Mutating an antibody Fv against Kti12

The starting design is an antibody Fv that sits against two helical stretches and their connecting loop on the target, the tRNA uridine 5-carbamoylmethylation protein Kti12 from Duganella (possibly one domain of it). Every structure and effect described here comes from computational prediction, not measurement.

Target sequence: MSTSQQRAVYEFYTQNIKSTIGLRGFSLQLRVEKAATLDELRQLRDPFVEAVQKAKGRDKAALLAQQLDALLNDPD

Starting design: VH: EVQLVQSGAEVKKPGESLKISCKGSGYSFTDYLIGWVRQMPGEGLEWLGIIYTRDGVAKYSPSFQGQVTISVDKSINTAYLHWSSLKASDTAMYFCARTFDEDLEDPELGIAFDPWGQGTLVTVSS VL: EIQMTQSPSTLSASVGDRVTITCRASQSISSYLAWYQQKPGKAPKLLIYKASSLQSGVPSRFSASGSGTEFTLTISGLQPDDFATYYCQQYDGLSIAFGQGTKVEIK

A model of the two together, with the target as the first chain:
């Protein structure tokens, strides 16, 4: 049972893992694909932000965290 | 030179187990994914699954889920494809392939393949 | 699962011809599509990645275009070395699917 918020968060993760984290994001992307609920997607926030920081540095991680938090806190 | 070298051809009987190998060299093995692709005689390419060599987490094609096991031994830069009980319908050429990355300094998650192993022919007959 | 359909399945052509192979995805895959060449008894060889980018070492007579659901591979001025089977492959996300292949044969 997907919501438009859940779909938006899923698409955000998928696009940014692919373009920003790259191949090292494979296991994280697999967790995104297995997530069945918004709560499960929310649990991936901190691992995602940490992976972006490792791949692209602190400034990129802060930018994407802000965008992700907006999606996570924006009810349909 | 980046290479994937596969184990040699196999002739087996139905019900036997088999593990074929794919050894990577010339690159940092744990930085890439390895995919396995089947080609039945006279037919096209079929994706079986892909594994991240660093942590051993695999994703399988739905068509092959539960039929084969993909694994890795990163201490010897080797990926494996394993059957616990072979069937005659498993007769095929099996390729391993490494994920392609056009920018090694800023890699993007891309699951196109280059290079490929030379293939392992598996023949299963009574 | 995303289905990939190639057309034609077989194509007869002569040296010097311009040939076009089409690949259609069952849903949008953006530009995440690769093209491979395979000769009998050999592993596939990557020709094109991200729908239109030519892999290093691939002759410039190979070109490709498309996005979304429709993609083409074109060989301009077919050479003897180009008689082979060609496969498209989608890689949007972690799902992988190949087209069924297009065999390019001598007319």
């Amino acid at each position: 049972m997907s919501t438009s918020q859940q779909r938006a968060v899923y698409e955000f993760y998928t696009q940014n893992i692919k373009s920003t984290i790259g191949l090292r994001g494979f296991s994280l992307q697999l967790r995104v694909e297995k997530a069945a609920t918004l709560d499960e997607l929310r649990q991936l926030r901190d691992p995602f932000v940490e992976a972006v920081q490792k791949a692209k540095g602190r400034d990129k991680a802060a930018l994407l965290a802000q965008q992700l938090d907006a999606l996570l806190n924006d009810p349909d | 030179e980046v290479q994937l070298v596969q184990s040699g051809a196999e002739v087996k009987k139905p019900g036997e187990s088999l593990k074929i190998s794919c050894k990577g060299s010339g690159y940092s093995f744990t930085d890439y994914l390895i995919g396995w692709v089947r080609q039945m005689p006279g037919e096209g390419l079929e994706w079986l699954g892909i594994i991240y060599t660093r942590d051993g987490v695999a994703k399988y094609s739905p068509s092959f889920q539960g039929q084969v096991t993909i694994s890795v031994d990163k201490s010897i830069n080797t990926a494996y494809l394993h059957w616990s009980s072979l069937k005659a319908s498993d007769t095929a050429m099996y390729f391993c392939a490494r994920t392609f990355d056009e920018d090694l300094e800023d890699p993007e998650l891309g699951i196109a393949f280059d290079p490929w192993g030379q293939g392992t022919l598996v023949t299963v007959s009574s | 699962e995303i289905q990939m359909t190639q057309s034609p399945s077989t194509l007869s052509a002569s040296v010097g011809d311009r040939v076009t192979i089409t690949c259609r995805a069952s849903q949008s895959i953006s530009s995440y599509l690769a093209w491979y060449q395979q000769k009998p008894g050999k592993a596939p060889k990557l020709l094109i990645y991200k729908a239109s980018s030519l892999q290093s070492g691939v002759p410039s007579r190979f070109s490709a275009s498309g996005s979304g659901t429709e993609f083409t591979l074109t060989i301009s001025g077919l050479q003897p070395d180009d008689f082979a089977t060609y496969y498209c492959q989608q890689y949007d996300g972690l799902s992988i699917a190949f087209g069924q292949g297009t065999k390019v044969e001598i007319k």

Numbering runs sequentially along each chain, not by an antibody scheme, and binder residues are labelled heavy or light. Heavy Leu33, Ile50 and Tyr52 and light Leu94 gather around target Phe26, while heavy Leu109 lies across target Lys18, Gly22 and Leu23. Heavy Asp55 hydrogen-bonds to target Ser27. Salt bridges join heavy Asp31 to target Arg24, heavy Lys59 to target Glu33, and light Asp92 to target Lys18. This design is the running best until a candidate beats it.

The predicted binding verdict on heavy Leu104Arg is that it worsens. The leucine has no stable contact with the target, and the mutant cannot be placed reliably, so the contacts do not explain the loss. The candidate is dropped.

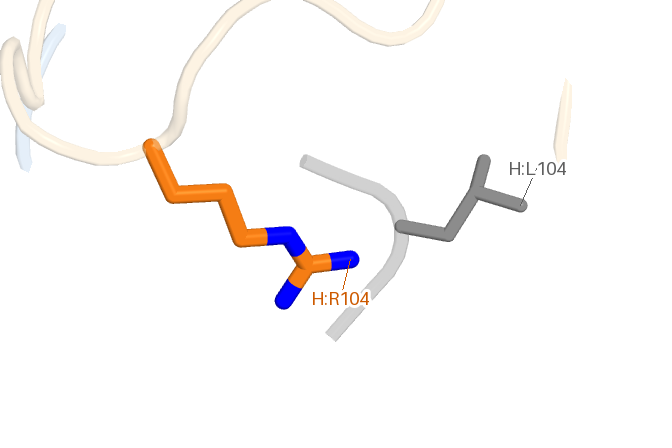
Heavy Leu104Arg is overlaid on the earlier pose, old side chain gray and new orange, with no target residue (blue in close-ups) near enough to draw. Only one of the repeated predictions is pictured each time, with dashes for its possible hydrogen bonds; only those that persist from model to model count as bonds in the text.

Heavy Asp101Ser with light Leu94Ile is classified as reducing predicted affinity. Heavy Asp101 only grazes target Leu23, whereas light Leu94 rests against target Phe26, Gln29 and Leu30. The candidate has no dependable pose and is set aside, with neither mutation separately to blame.

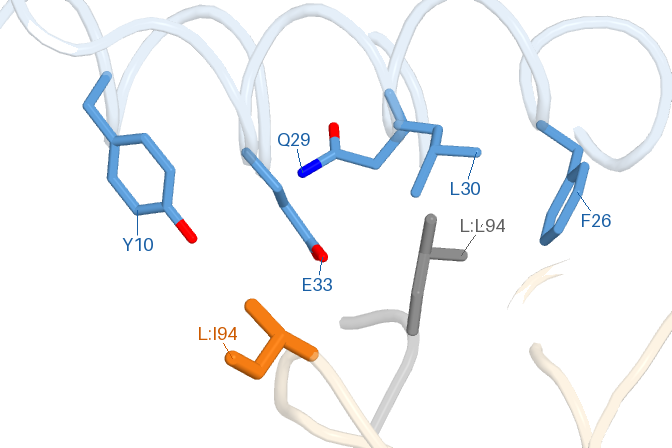
Light Leu94Ile is overlaid on the earlier pose beside target Phe26, Gln29 and Leu30.

Against the running best, the variant with heavy Leu33Trp and Asp55Asn is predicted to bind far more weakly. No trustworthy pose emerges. Tryptophan may crowd target Phe26 where leucine fitted, and asparagine removes the charge from the hydrogen-bond partner of target Ser27, but the pairing cannot separate these possibilities.

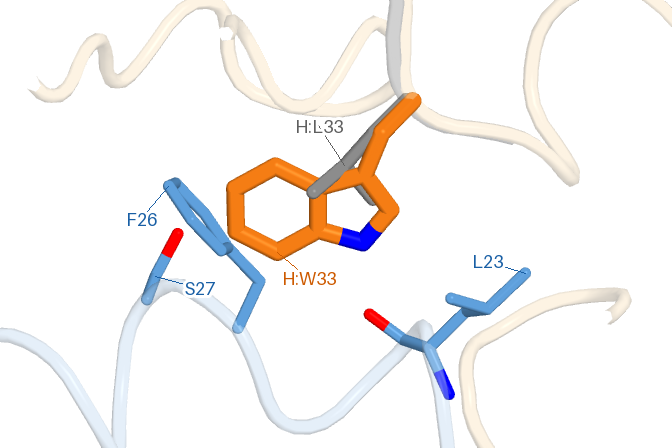
Heavy Leu33Trp is overlaid on the earlier pose near target Leu23, Phe26 and Ser27.

With heavy Leu109Glu, predicted affinity is diminished versus the running best. Leucine covers target Lys18, Gly22 and Leu23 and shares a backbone hydrogen bond with that lysine; the mutant's placement is uncertain. A carboxylate probably suits this largely nonpolar contact poorly, even with a lysine nearby.

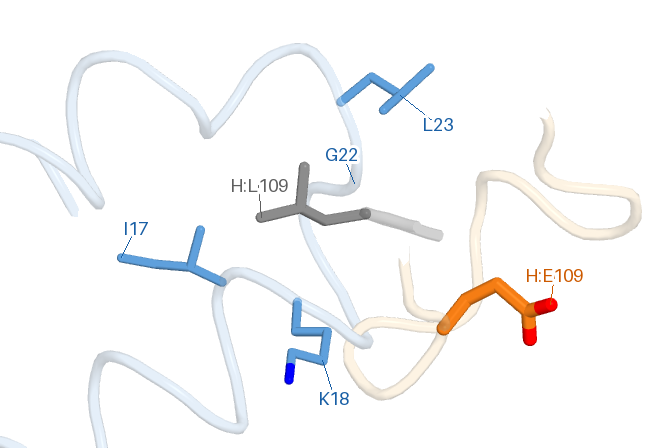
Heavy Leu109Glu is overlaid on the earlier pose against target Lys18, Gly22 and Leu23.

Frankly, the heavy Asp55Ser mutant looks like a large step backward in the prediction. Aspartate hydrogen-bonds to target Ser27, and with serine the complex has no convincing arrangement. Serine can also form hydrogen bonds, so the reach or charge of aspartate seems to matter. It stays.

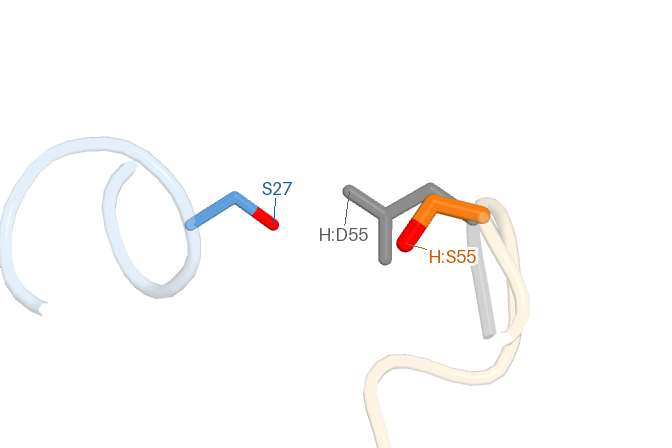
Heavy Asp55Ser is overlaid on the earlier pose next to target Ser27.

For heavy Asp101Thr with light Ile96Ala, the verdict is worse predicted binding. The aspartate brushes target Leu23, the isoleucine makes no lasting target contact, and the mutant gives no reliable pose. Such sparse contacts leave the result unexplained, and both mutations are discarded.

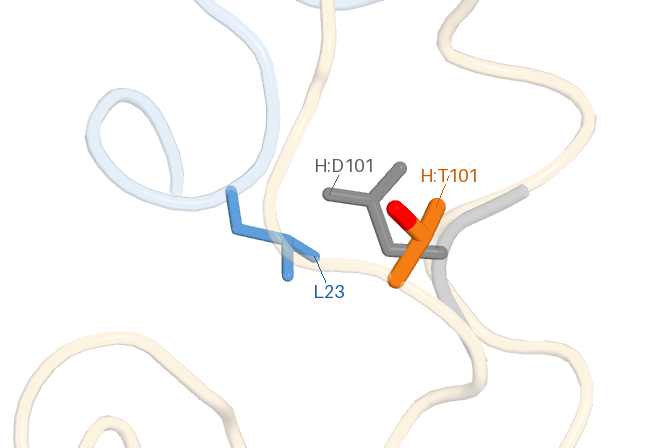
Heavy Asp101Thr is overlaid on the earlier pose near target Leu23.

Heavy Thr99Asn with heavy Asp101Ser is classified as affinity-neutral in the prediction. Both positions ease away from target Leu23, and target Lys18 loses its bonds to heavy Leu109 and light Asp92. In exchange, the light Tyr91 backbone bonds to that lysine, heavy Pro107 forms a backbone hydrogen bond with target Leu23, and heavy Val57 meets target Phe26. Gains and losses appear to cancel, and the running best stands.

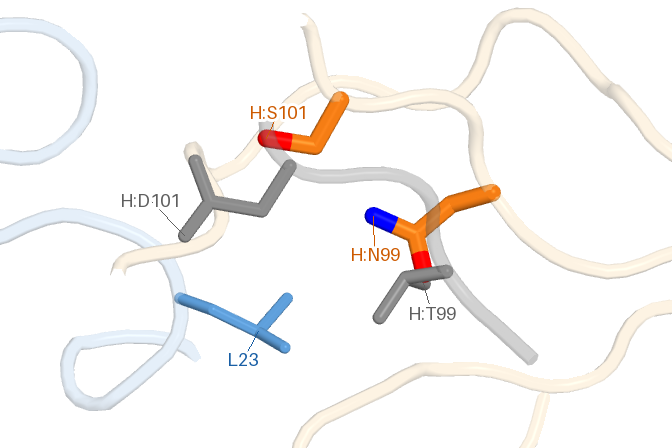
Heavy Thr99Asn and Asp101Ser are shown with target Leu23.

Set against the running best, heavy Thr99Met with light Leu94Arg is expected to bind more weakly. The original residues lean on target Leu23 and on target Phe26, Gln29 and Leu30, respectively. Extra bulk at the first site or charge at the second could interfere, though no firm pose is available to check.

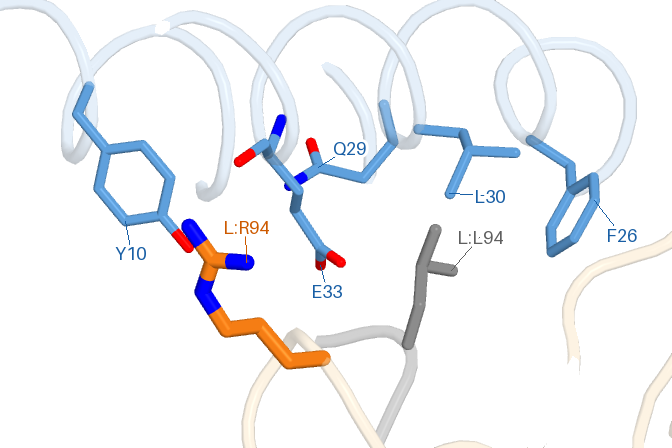
Light Leu94Arg is overlaid on the earlier pose near target Phe26, Gln29, Leu30 and Glu33.

With heavy Pro107Asn, predicted affinity is retained from the running best. A glancing contact with target Gly22 becomes a backbone-to-backbone hydrogen bond. A new bond need not pay, since it often just replaces one to water, and the mutation is not adopted.

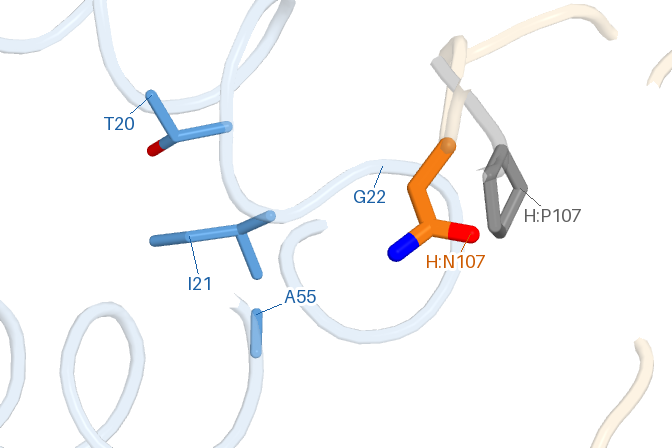
Heavy Pro107Asn is shown with target Thr20, Ile21 and Gly22.

The heavy Leu109Thr mutant looks like a step backward for predicted binding. It cannot be positioned with confidence, whereas leucine spans target Lys18, Gly22 and Leu23. Threonine and glutamate both fall short, suggesting that this design relies on a sizeable nonpolar side chain here.

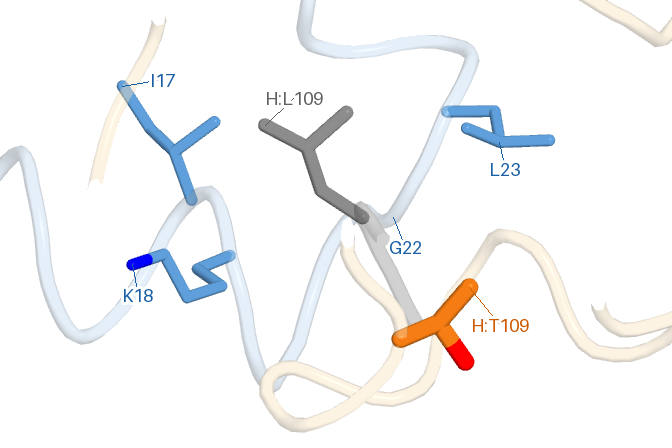
Heavy Leu109Thr is overlaid on the earlier pose against target Lys18, Gly22 and Leu23.

The verdict on heavy Leu104Arg with light Gly93Trp is improved predicted binding. Where glycine hardly reached target Lys18, tryptophan spreads over target Ile17, Lys18, Gly22, Leu23 and Gln29 and hydrogen-bonds to that glutamine. Its broad ring and NH group suit a nonpolar patch with a polar edge. Heavy Leu109 gives up its backbone bond to target Lys18, and light Leu94 leaves target Leu30.

The arginine finds no steady partner and was unfavorable alone, which points to tryptophan as the source of the gain. Both mutations enter the running best.

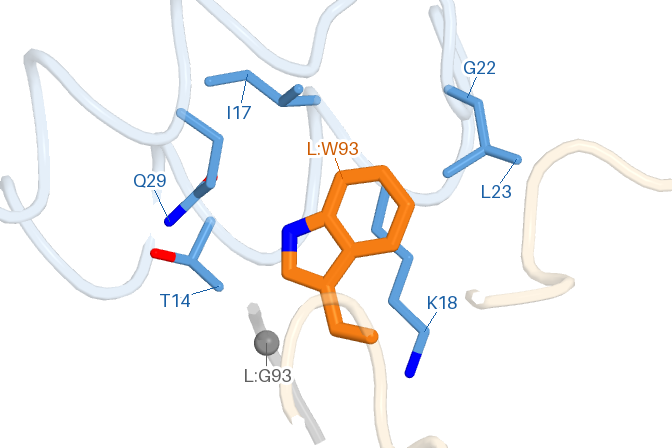
Light Gly93Trp is shown with target Ile17, Lys18, Gly22, Leu23 and Gln29.

Light Leu94Ile, now alone, is classified as enhancing predicted affinity and is kept. Isoleucine touches target Phe26 and Gln29 just as leucine did, but heavy Ile111 gains contact with target Leu23 and Phe26, perhaps through a subtle reseating. This mutation was earlier part of a losing pair, so its companion or its background evidently matters.

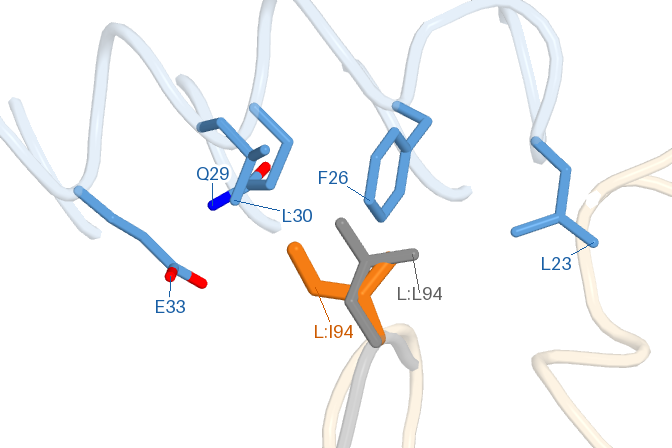
Light Leu94Ile is shown with target Leu23, Phe26 and Gln29.

Compared with the running best, the variant with heavy Val57Ile, heavy Asp101Ser and light Tyr32Thr is predicted to bind more tightly. Heavy position 57 stays against target Ser27, and the new serine skims target Leu23. Target Lys18 loses its contacts with light position 32 and light Asp92, and heavy Ile111 leaves target Phe26.

Meanwhile, heavy Asp103 settles against target Leu23 and Arg24, making a backbone hydrogen bond with the latter. This closer hold on the target loop may outweigh the losses. All three mutations are carried forward, with none individually credited.

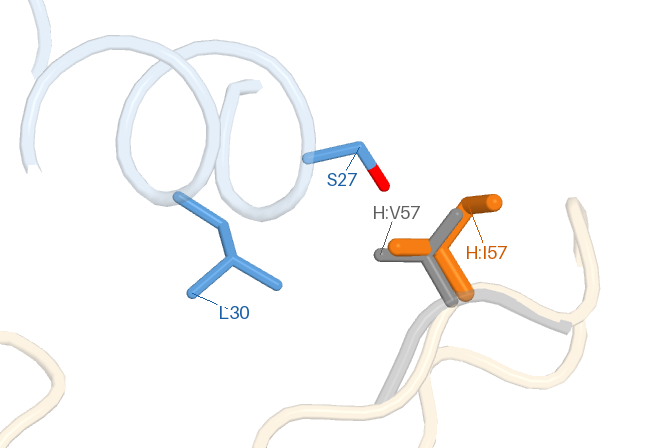
Heavy Val57Ile is shown with target Ser27 and Leu30.

With heavy Ser101Tyr, Gly110Leu and Ile111Ala, predicted affinity is greatly diminished. The old residues all touch target Leu23, isoleucine most firmly, and their replacements make no steady target contact. Heavy Asp103 also loses that leucine and its backbone bond to target Arg24, and heavy Lys59 leaves target Phe26. Although heavy Tyr52 picks up target Leu23, the heavy CDR3 loop seems to have loosened. The candidate is rejected.

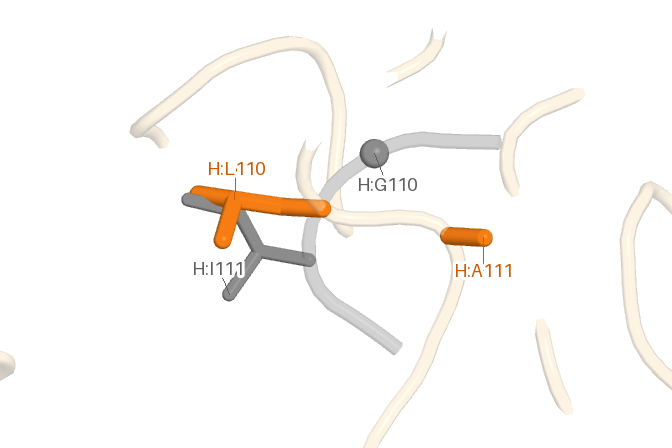
Heavy Ile111Ala and Gly110Leu are shown with the old binder overlaid on the new pose and no target residue near enough to draw.

The candidate with heavy Ile50Arg, heavy Lys59Phe and light Trp93Tyr looks like a major setback in the prediction, and has no credible pose. It puts a charge where isoleucine met target Phe26, removes the lysine paired with target Glu33, and shrinks the ring lying between target Ile17 and Gln29. Any of these could hurt, and none is kept.

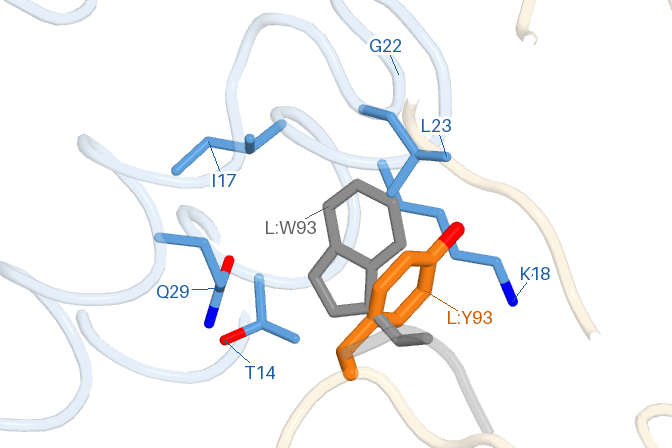
Light Trp93Tyr is overlaid on the earlier pose near target Ile17, Lys18, Leu23 and Gln29.

For heavy Tyr52Asn, the verdict is worse predicted binding. Asparagine still touches target Phe26 and adds a hydrogen bond to target Ser27, but gives up the ring's contact with target Arg24. Light Ile94 trades target Glu33 for Leu30, and the salt bridges from heavy Lys59 to target Glu33 and heavy Glu108 to target Lys18 disappear. Tyrosine, which may help orient the wider interface, stays.

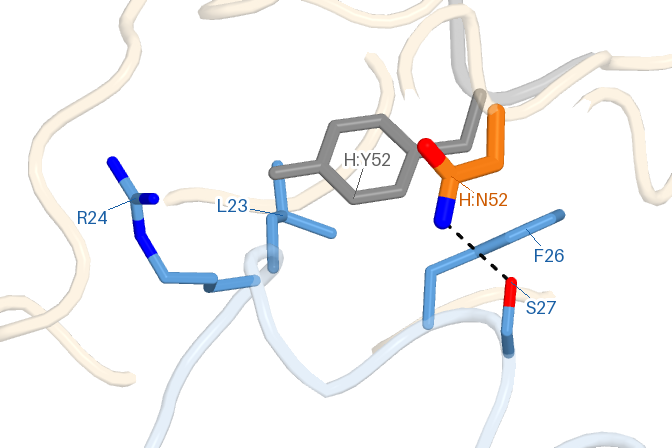
Heavy Tyr52Asn is shown with target Arg24, Phe26 and Ser27.

Heavy Leu33His with heavy Asp55Gln is classified as sharply reducing predicted affinity. Polar histidine replaces a leucine nestled against target Leu23 and Phe26, a neutral amide replaces the aspartate bonded to target Ser27, and the pose becomes uncertain. The result fits the earlier losses at heavy position 55, leaving the histidine's share unknown.

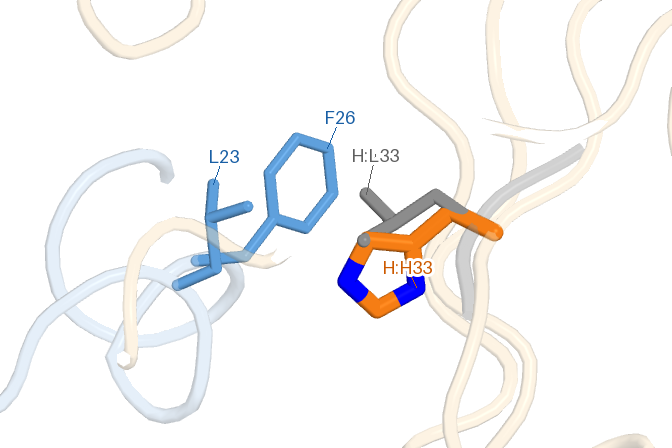
Heavy Leu33His is overlaid on the earlier pose beside target Leu23 and Phe26.

Versus the running best, heavy Glu108Ser with light Trp93Gly is predicted to bind far more weakly. It removes both a salt bridge to target Lys18 and the tryptophan's broad footprint, and no reliable pose remains. This agrees with an important role for tryptophan without isolating it. Neither mutation is adopted.

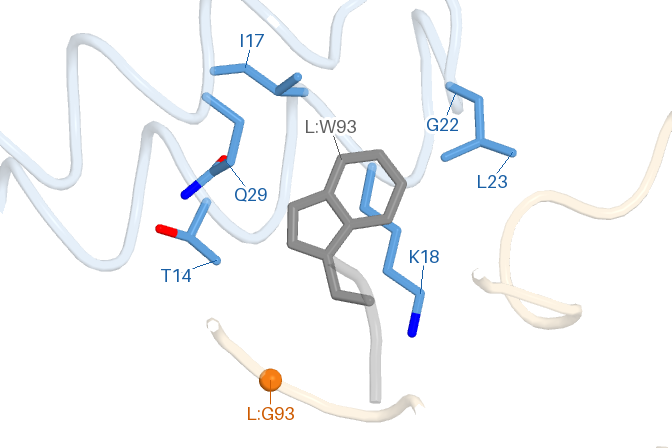
Light Trp93Gly is overlaid on the earlier pose near target Ile17, Lys18, Leu23 and Gln29.

The best design overall carries heavy Val57Ile, Asp101Ser and Leu104Arg with light Tyr32Thr, Gly93Trp and Leu94Ile. It is predicted to bind far better than the start, with a confidently modelled interface.

Final design: VH: EVQLVQSGAEVKKPGESLKISCKGSGYSFTDYLIGWVRQMPGEGLEWLGIIYTRDGIAKYSPSFQGQVTISVDKSINTAYLHWSSLKASDTAMYFCARTFSEDREDPELGIAFDPWGQGTLVTVSS VL: EIQMTQSPSTLSASVGDRVTITCRASQSISSTLAWYQQKPGKAPKLLIYKASSLQSGVPSRFSASGSGTEFTLTISGLQPDDFATYYCQQYDWISIAFGQGTKVEIK

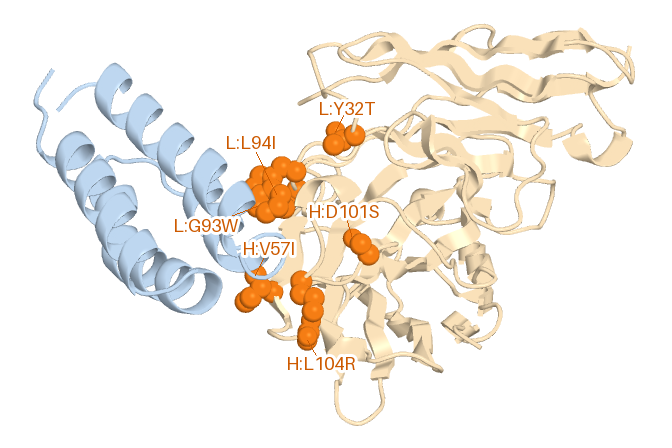
The whole final complex shows the target in pale blue, the binder in pale orange and side chains that differ from the start as orange spheres.

Against this target, the predictions favor nonpolar cover for target Leu23 and Phe26, supplied by heavy Leu33, Ile50 and Ile111, light Ile94 and an aromatic ring at heavy position 52. The clearest gain comes from tryptophan at light position 93, reaching from target Ile17 to Gln29. Around this core they favor aspartate at heavy position 55 for target Ser27, and the best design matches charges: heavy Lys59 with target Glu33, heavy Asp103 with target Arg24, and heavy Glu108 with target Lys18. Heavy Arg54 and Arg104 sit near the like-charged target Arg24, so they are better read as tolerated than as features to copy.

The predictions argue against replacing heavy Asp55 or trading heavy Tyr52 for a small polar residue, and, at least in the starting pose, against polar residues at heavy position 109. Shrinking light Trp93 or heavy Ile111 and placing arginine beside target Phe26 also look unfavorable, although that evidence comes from combined mutations. An extra hydrogen bond is not expected to be enough when broad, well-fitted packing is lost.